# Mutating a minibinder against an Escherichia coli GGDEF domain-containing protein

The target is a GGDEF domain-containing protein from Escherichia coli.

Target sequence: MTEIFFFEKINELLSTGDTYSSGVFIIDIDHFKSVNDTWGHPAGDRVILAVVDILKQGIRKTDILSRLGGEEFGIIINNMDPSKIKILAERLRRHVETQTNNTTLYNIPGGVTISIGVTLIRDKSLNASDIYNATDNALYKAKSSGRNKVVFSEMA

Starting minibinder: MTLKEQFGRRARRLRTALRALWHRVEQAEQAGDAAELRRAKRELRAVERQWRGIWALYDRIHHQ

Backbone model:
Amino acid sequence: MTEIFFFEKINELLSTGDTYSSGVFIIDIDHFKSVNDTWGHPAGDRVILAVVDILKQGIRKTDILSRLGGEEFGIIINNMDPSKIKILAERLRRHVETQTNNTTLYNIPGGVTISIGVTLIRDKSLNASDIYNATDNALYKAKSSGRNKVVFSEMA
Amino acid sequence: MTLKEQFGRRARRLRTALRALWHRVEQAEQAGDAAELRRAKRELRAVERQWRGIWALYDRIHHQ
Repeated sequence: MTEIFFFEKINELLSTGDTYSSGVFIIDIDHFKSVNDTWGHPAGDRVILAVVDILKQGIRKTDILSRLGGEEFGIIINNMDPSKIKILAERLRRHVETQTNNTTLYNIPGGVTISIGVTLIRDKSLNASDIYNATDNALYKAKSSGRNKVVFSEMA
Repeated sequence: MTLKEQFGRRARRLRTALRALWHRVEQAEQAGDAAELRRAKRELRAVERQWRGIWALYDRIHHQ
């Protein structure tokens, strides 16, 4: 089960007790049902694979990418300055938008975008459930305020 | 069934309900249906409390 796996990875990150800055992302593909409805299930599969490819290329091998369900993904970035985590989140969003809209890179008519909720972690004494839920709330805000954007949790 | 498997199944059911309610709120906003919007948001908050609660419970059980 990928939600449980992802939650456990957040707990592992927190258990180190170090002072390294980290980030947790929850990501959703915008209008994914519409892709399947309009272009069929095989097109939806291509979208999933393209987004996974772009996200994997955008993070380090030591970072964690997990599929939480259908069109939802989780990312854990360990040991990265908060300002660089912010730049990374926006870069991932932009790359999905630009690269999926390039038919020479991916065969996705019209491309897709993603919405991202982010929690920055500087205090490893926090609960994993608080971090997970704050990040999920940030994702909902991204989706409900227009999609194709990054929202940071108010957990500061 | 294990406790972890039970949590996983409940989490999936709650997530499905959350996503349906997200869509329902959006539809009510687009339709300008204030009464439906209020109802959908109320239900969303109730399911959100369950979602947050199940993760808080999981954390307490495994953080002992």

All structures and outcomes here are computed by a prediction model, not measured, and real binding may differ.

## Variant 1: R12→A + R15→K + R52→K + D59→V

These mutations are predicted to be tolerated, and the starting design remains the parent sequence. On the binder's first helix, A12 gives up contact with target M1, while K15 keeps the salt bridge to target E72 and trades the one to D136 for E3. On the second helix, K52 leaves target N133 to pair with D130, and V59 still touches target F7 but cannot hydrogen bond to S129. Gains and losses may roughly cancel.

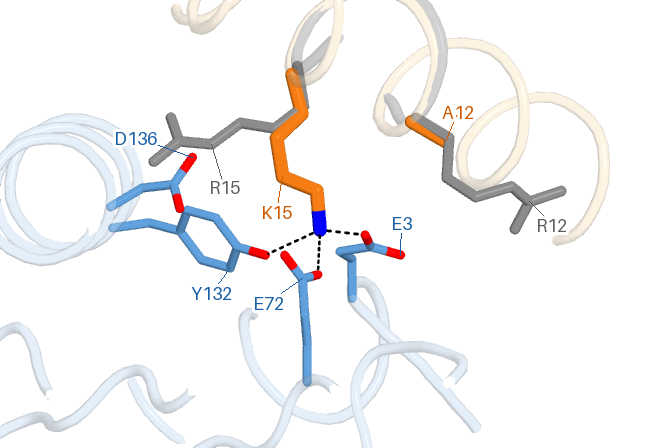
R15→K and R12→A near target E3, E72, Y132 and D136, with the old binder laid onto the new pose, old side chains gray, new ones orange and target residues blue. Dashes in these pictures mark polar contacts in a single prediction; the text goes by what most predictions agree on, which may be fewer bonds.

## Variant 2: E26→D

Predicted affinity is essentially unchanged, so the parent stays. Aspartate is one methylene shorter than glutamate, but from this spot on the first helix it makes the same salt bridge with target R147.

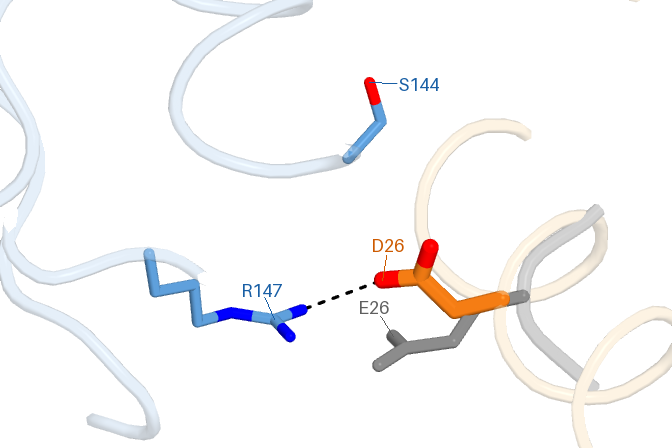
E26→D with target S144 and R147.

## Variant 3: F7→S + R15→G + W51→R + A56→I

The calculation disfavors this combination, and it is dropped. G15 has no side chain to pair with target E72 and D136, and glycine also tends to destabilize helices. R51 reaches those acids and E3 from the second helix, at the cost of the tryptophan's packing against target Y132. The pose shifts, and binder R19 loses E72. Binder positions 7 and 56 only graze the target before and after. Supplying the charge from elsewhere apparently does not make up for the losses.

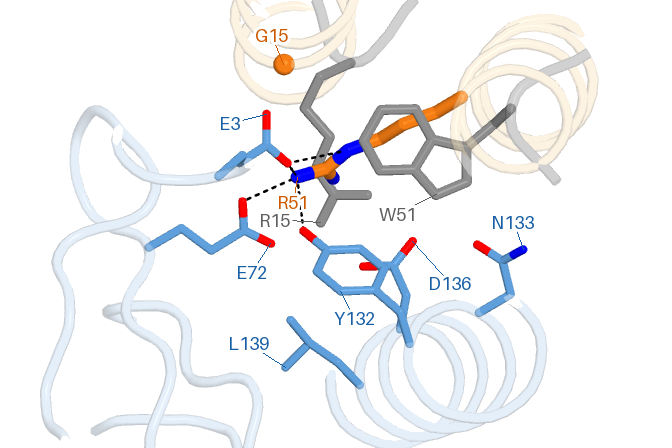
W51→R and R15→G with target E3, E72, Y132, N133, D136 and L139.

## Variant 4: E26→Q

This mutation is predicted to be advantageous and gives the new parent sequence. The neutral amide abandons the salt bridge with target R147 and hydrogen bonds to target Y140. Binder H23 also gains a hydrogen bond to Y140, and binder W51 settles against target N133, although binder K4 slips off target I4. Engaging the tyrosine seems to be worth more than the ion pair.

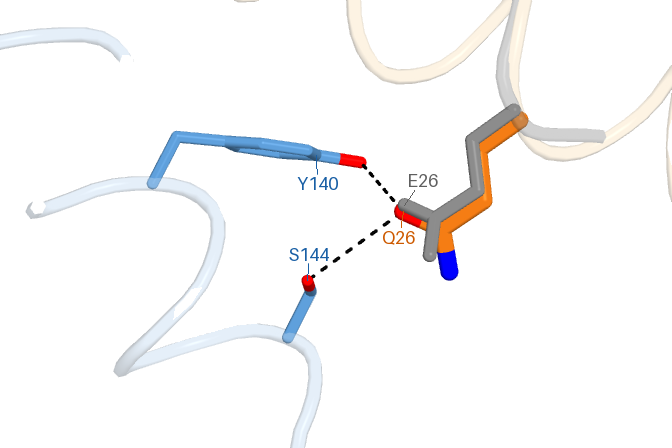
E26→Q with target Y140 and S144, the old binder laid onto the new pose.

## Variant 5: R12→F + R19→H + E48→N + H62→V

Predicted affinity is far lower, and the parent is kept. Binder R12 had paired with target E3, which F12 hardly reaches. Binder R19 had bridged target E72 and D136, whereas the shorter, mostly neutral histidine contacts only D136. N48 gains a hydrogen bond to target N133, and position 62 makes no lasting contact either way. The likeliest cause is the removal of arginines facing an acidic surface.

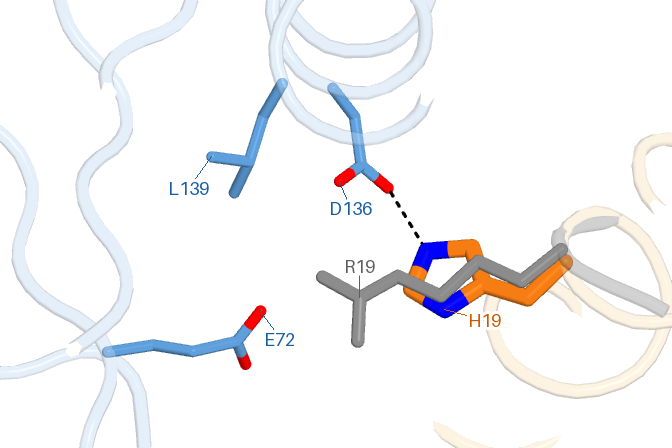
R19→H with target E72, D136 and L139.

## Variant 6: K4→L + W22→R + G53→A + D59→L

The calculation favors this set, and all four mutations are carried forward. R22, on the first helix, preserves the tryptophan's packing against target D136, N137 and Y140, while its guanidinium adds a salt bridge to D136 and hydrogen bonds to N133 and N137. L4 swaps a salt bridge with target E8 for nonpolar contact with I4. L59 stays against target F7, giving up a hydrogen bond to N11. A53 makes no steady contact but may firm up the second helix. Elsewhere, binder E48 and H63 gain hydrogen bonds to target N133 and E8, respectively. R22 is an appealing explanation, though its contribution is not isolated.

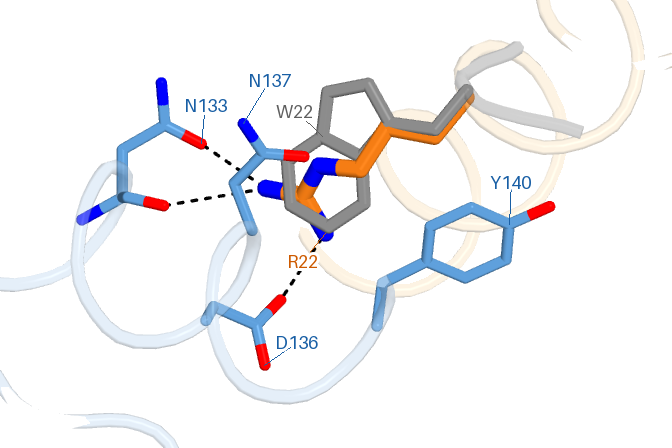
W22→R with target N133, D136, N137 and Y140.

## Variant 7: K41→Q

The substitution is predicted to be neutral and is not retained. Neither lysine nor glutamine at this second-helix position holds a contact with the target, so this charge appears dispensable.

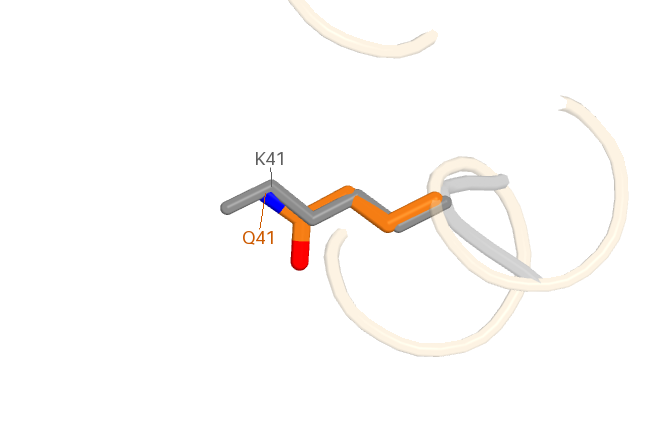
K41→Q, with no target residue close enough to draw.

## Variant 8: R13→E + I54→H + H62→F

Predicted affinity is higher, and this becomes the parent sequence. None of the three positions makes steady contact with the target before or after. Nearby, binder A11 now rests on target E3, and binder Q26 adds a hydrogen bond to target S144. The helices may sit slightly differently, but the contacts do not show which mutation helps or why.

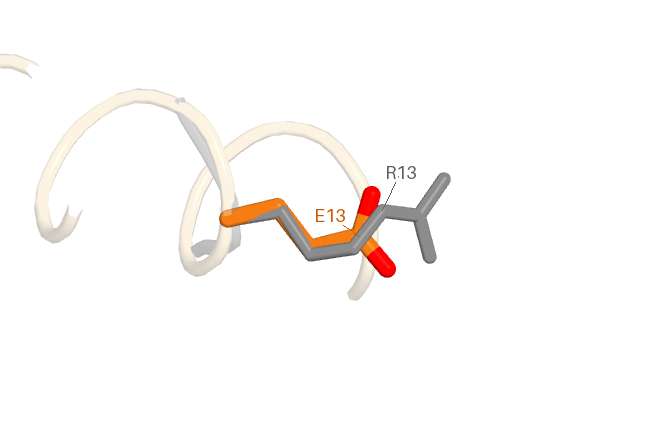
R13→E, with no target residue close enough to draw.

## Variant 9: R15→E

This single mutation is predicted to be severely damaging and is discarded. In the parent, binder R15 lies against target Y132 and forms salt bridges with E3, E72 and D136. Glutamate would put a negative charge among those carboxylates, and the model can no longer place the binder with confidence. Lost attraction and added repulsion probably both contribute, consistent with lysine being accepted here in variant 1.

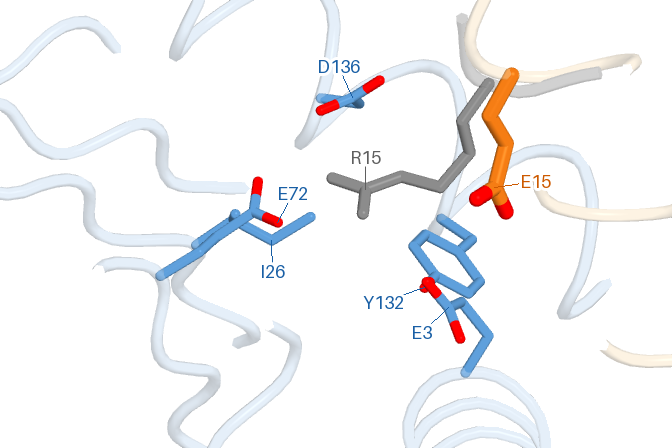
R15→E near target E3, I26, E72, Y132 and D136, with the variant laid onto the parent's pose.

## Variant 10: F7→R + E48→Q + W51→Y + R52→H

The calculation strongly disfavors these mutations, leaving the parent in place. Binder W51 had packed against target S129 and Y132, its indole able to donate the hydrogen bond seen to the S129 backbone; the smaller Y51 only brushes this surface. H52 loses the salt bridge to target D130, and Q48 the hydrogen bond to N133. Binder position 7 remains peripheral. The second helix seems to loosen across successive turns.

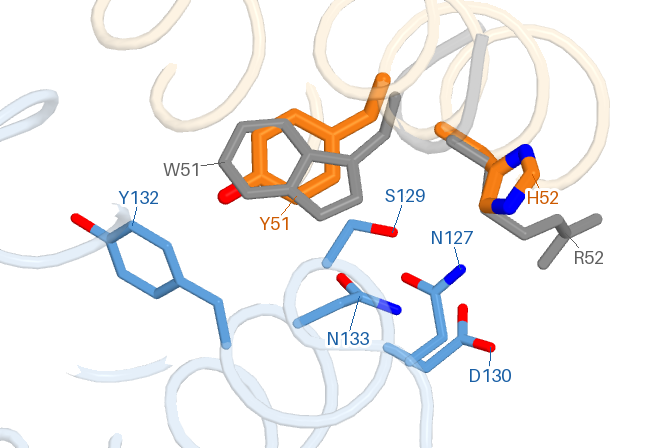
W51→Y and R52→H with target N127, S129, D130, Y132 and N133.

## Variant 11: R19→L + R22→L + H63→Y

Predicted affinity falls sharply, and the variant is set aside. No reliable pose emerges, so the explanation must come from the parent. There, binder R19 and R22 converge on target D136, with R19 also reaching E72 and R22 bonding to N133 and N137. Leucine can supply none of these polar interactions. Y63 also replaces the histidine that bonds to target E8, so the blame cannot be divided cleanly.

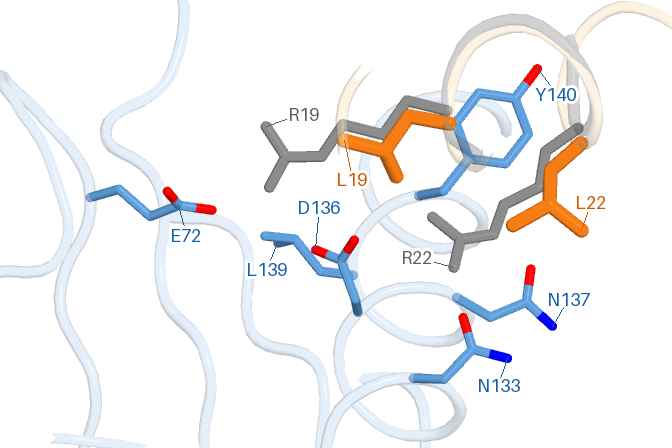
R22→L and R19→L near target E72, N133, D136, N137, L139 and Y140, with the variant laid onto the parent's pose.

## Variant 12: R19→F + H23→W + W51→V + H63→N

This set is predicted to be highly damaging and is not adopted. The binder's placement is too uncertain to read new contacts. F19 cannot form salt bridges with target E72 and D136, and V51 is probably too small to cover target S129 and Y132. The histidines that bond to target Y140 and E8 are replaced too, so both helices lose established contacts.

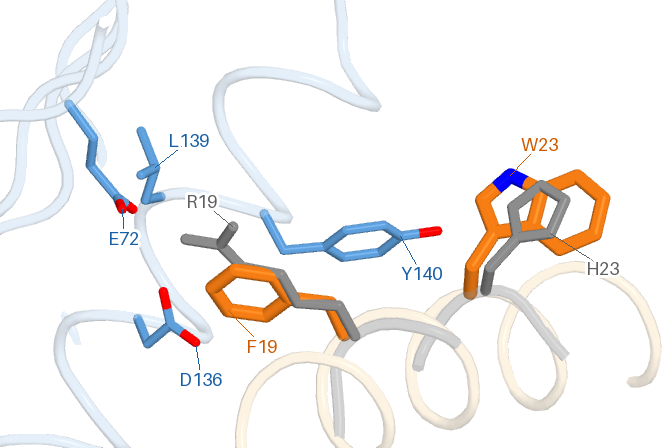
R19→F and H23→W near target E72, D136, L139 and Y140, with the variant laid onto the parent's pose.

## Variant 13: R12→E + R15→K + E48→F + L59→D

Predicted affinity is much lower, and the parent stands. Binder E12 puts a like charge beside target E3, where there had been a salt bridge. K15 holds target E3 and E72 but misses D136. F48 touches target N133 without the hydrogen bond, and D59 puts a carboxylate against target F7. Since variant 1 accommodated both K15 and an uncharged position 12, repulsion from E12 is a reasonable suspect, though that was a different background.

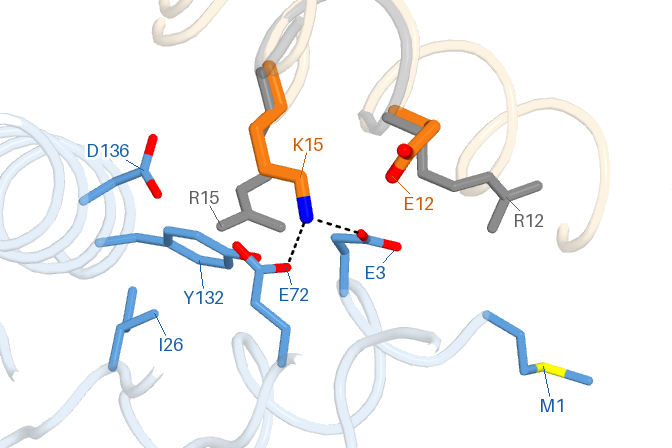
R15→K and R12→E with target M1, E3, I26, E72, Y132 and D136.

## Variant 14: L4→K + T16→D + Q26→H + L59→D

This variant is disfavored by the calculation and goes no further. Binder K4 regains its salt bridge with target E8 but loses the leucine's packing against M1 and I4, and D59 again faces target F7. H26 rests on target Y140 without the glutamine's hydrogen bonds, while D16 makes no stable contact. Undoing both leucines from variant 6 may matter, as they suit this nonpolar patch.

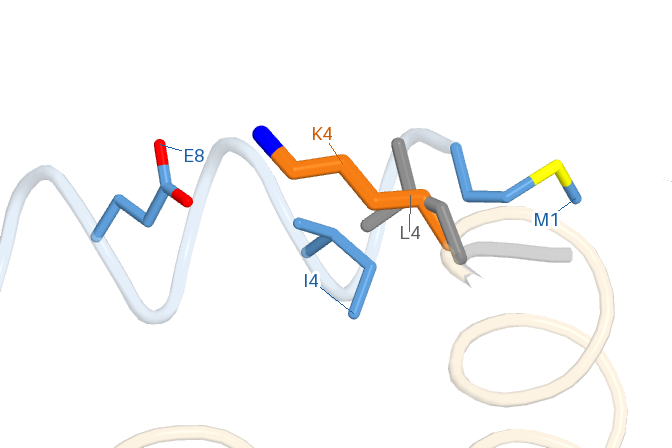
L4→K with target M1, I4 and E8.

## Variant 15: R19→F + H23→F + R52→N + W55→S

These mutations are predicted to be very damaging, so the parent is unchanged. The model finds no convincing arrangement of the complex. Binder W55 had covered target I4, F7 and S129, a surface serine is too small to span. The other mutations remove the groups that made salt bridges to target E72, D136 and D130 and a hydrogen bond to Y140. Any of these losses could contribute.

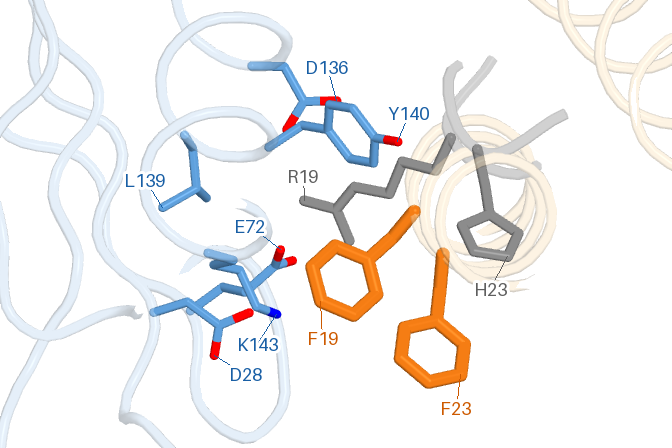
R19→F and H23→F with target D28, E72, D136, L139, Y140 and K143.

## Variant 16: L4→M + E48→L + W51→F + W55→Y

The calculation comes out heavily against this set, and it is dropped. Binder F51 still lies on target S129 and Y132 but lacks the indole NH for the backbone hydrogen bond. Y55 keeps target F7 and S129 and picks up Y132, yet loses I4, which M4 also scarcely reaches. L48 cannot hydrogen bond to target N133. Aromatic character alone seems insufficient, although neither tryptophan is changed on its own.

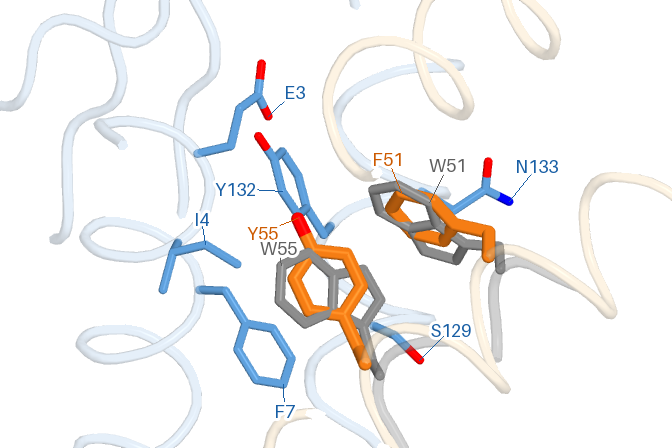
W55→Y and W51→F with target E3, I4, F7, S129, Y132 and N133.

## Variant 17: Q26→H

Histidine is predicted to be tolerated, and the parent keeps its glutamine. Binder H26 replaces hydrogen bonds to target Y140 and S144 with packing against Y140, suggesting that either way of engaging the tyrosine will do. The loss in variant 14 therefore probably arises from its other mutations.

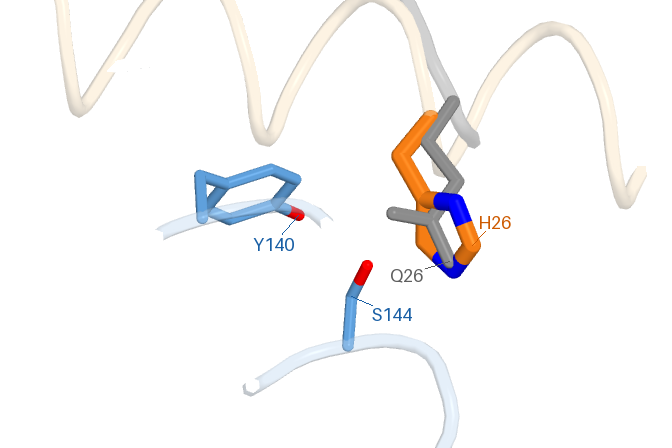
Q26→H with target Y140 and S144.

## The final design

The best design is variant 8, with a confidently modelled interface and a predicted affinity far above that of the start. It carries K4→L + R13→E + W22→R + E26→Q + G53→A + I54→H + D59→L + H62→F.

Final sequence: MTLLEQFGRRARELRTALRALRHRVQQAEQAGDAAELRRAKRELRAVERQWRAHWALYLRIFHQ

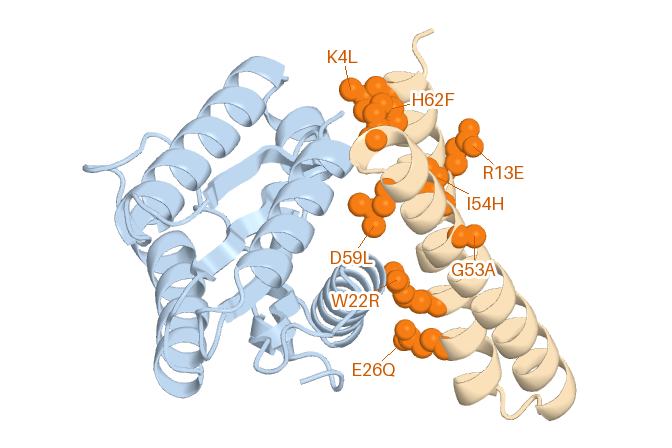
The final complex, with the target pale blue, the binder pale orange and side chains that differ from the start as orange spheres.

## What this target wants from a binder

The predictions favor long, positive side chains on the first helix, facing target E3, E72 and D136. Binder R15 has the clearest evidence, since reversing its charge alone is severely damaging in the model. R19 is replaced only in combinations, but all of them fare very poorly. R22 extends this network to target N133 and N137, and R12 pairs with E3. Further along, the calculation prefers glutamine or histidine at binder position 26, next to H23 and engaging target Y140, over an acid paired with R147.

On the second helix, the predictions favor keeping W51 against target S129 and Y132, and W55 against target I4 and F7, where binder Y58, L59 and the first helix's L4 complete the nonpolar cover. Binder E48, R52 and H63 add polar contacts to target N133, D130 and E8, respectively, though their individual worth is untested.

The changes to avoid, by these predictions, are acids at binder position 15 and probably 12, uncharged residues at 19, smaller replacements for W51 and W55, and a return to charged residues at 4 and 59. Most of these inferences rest on mutations made together.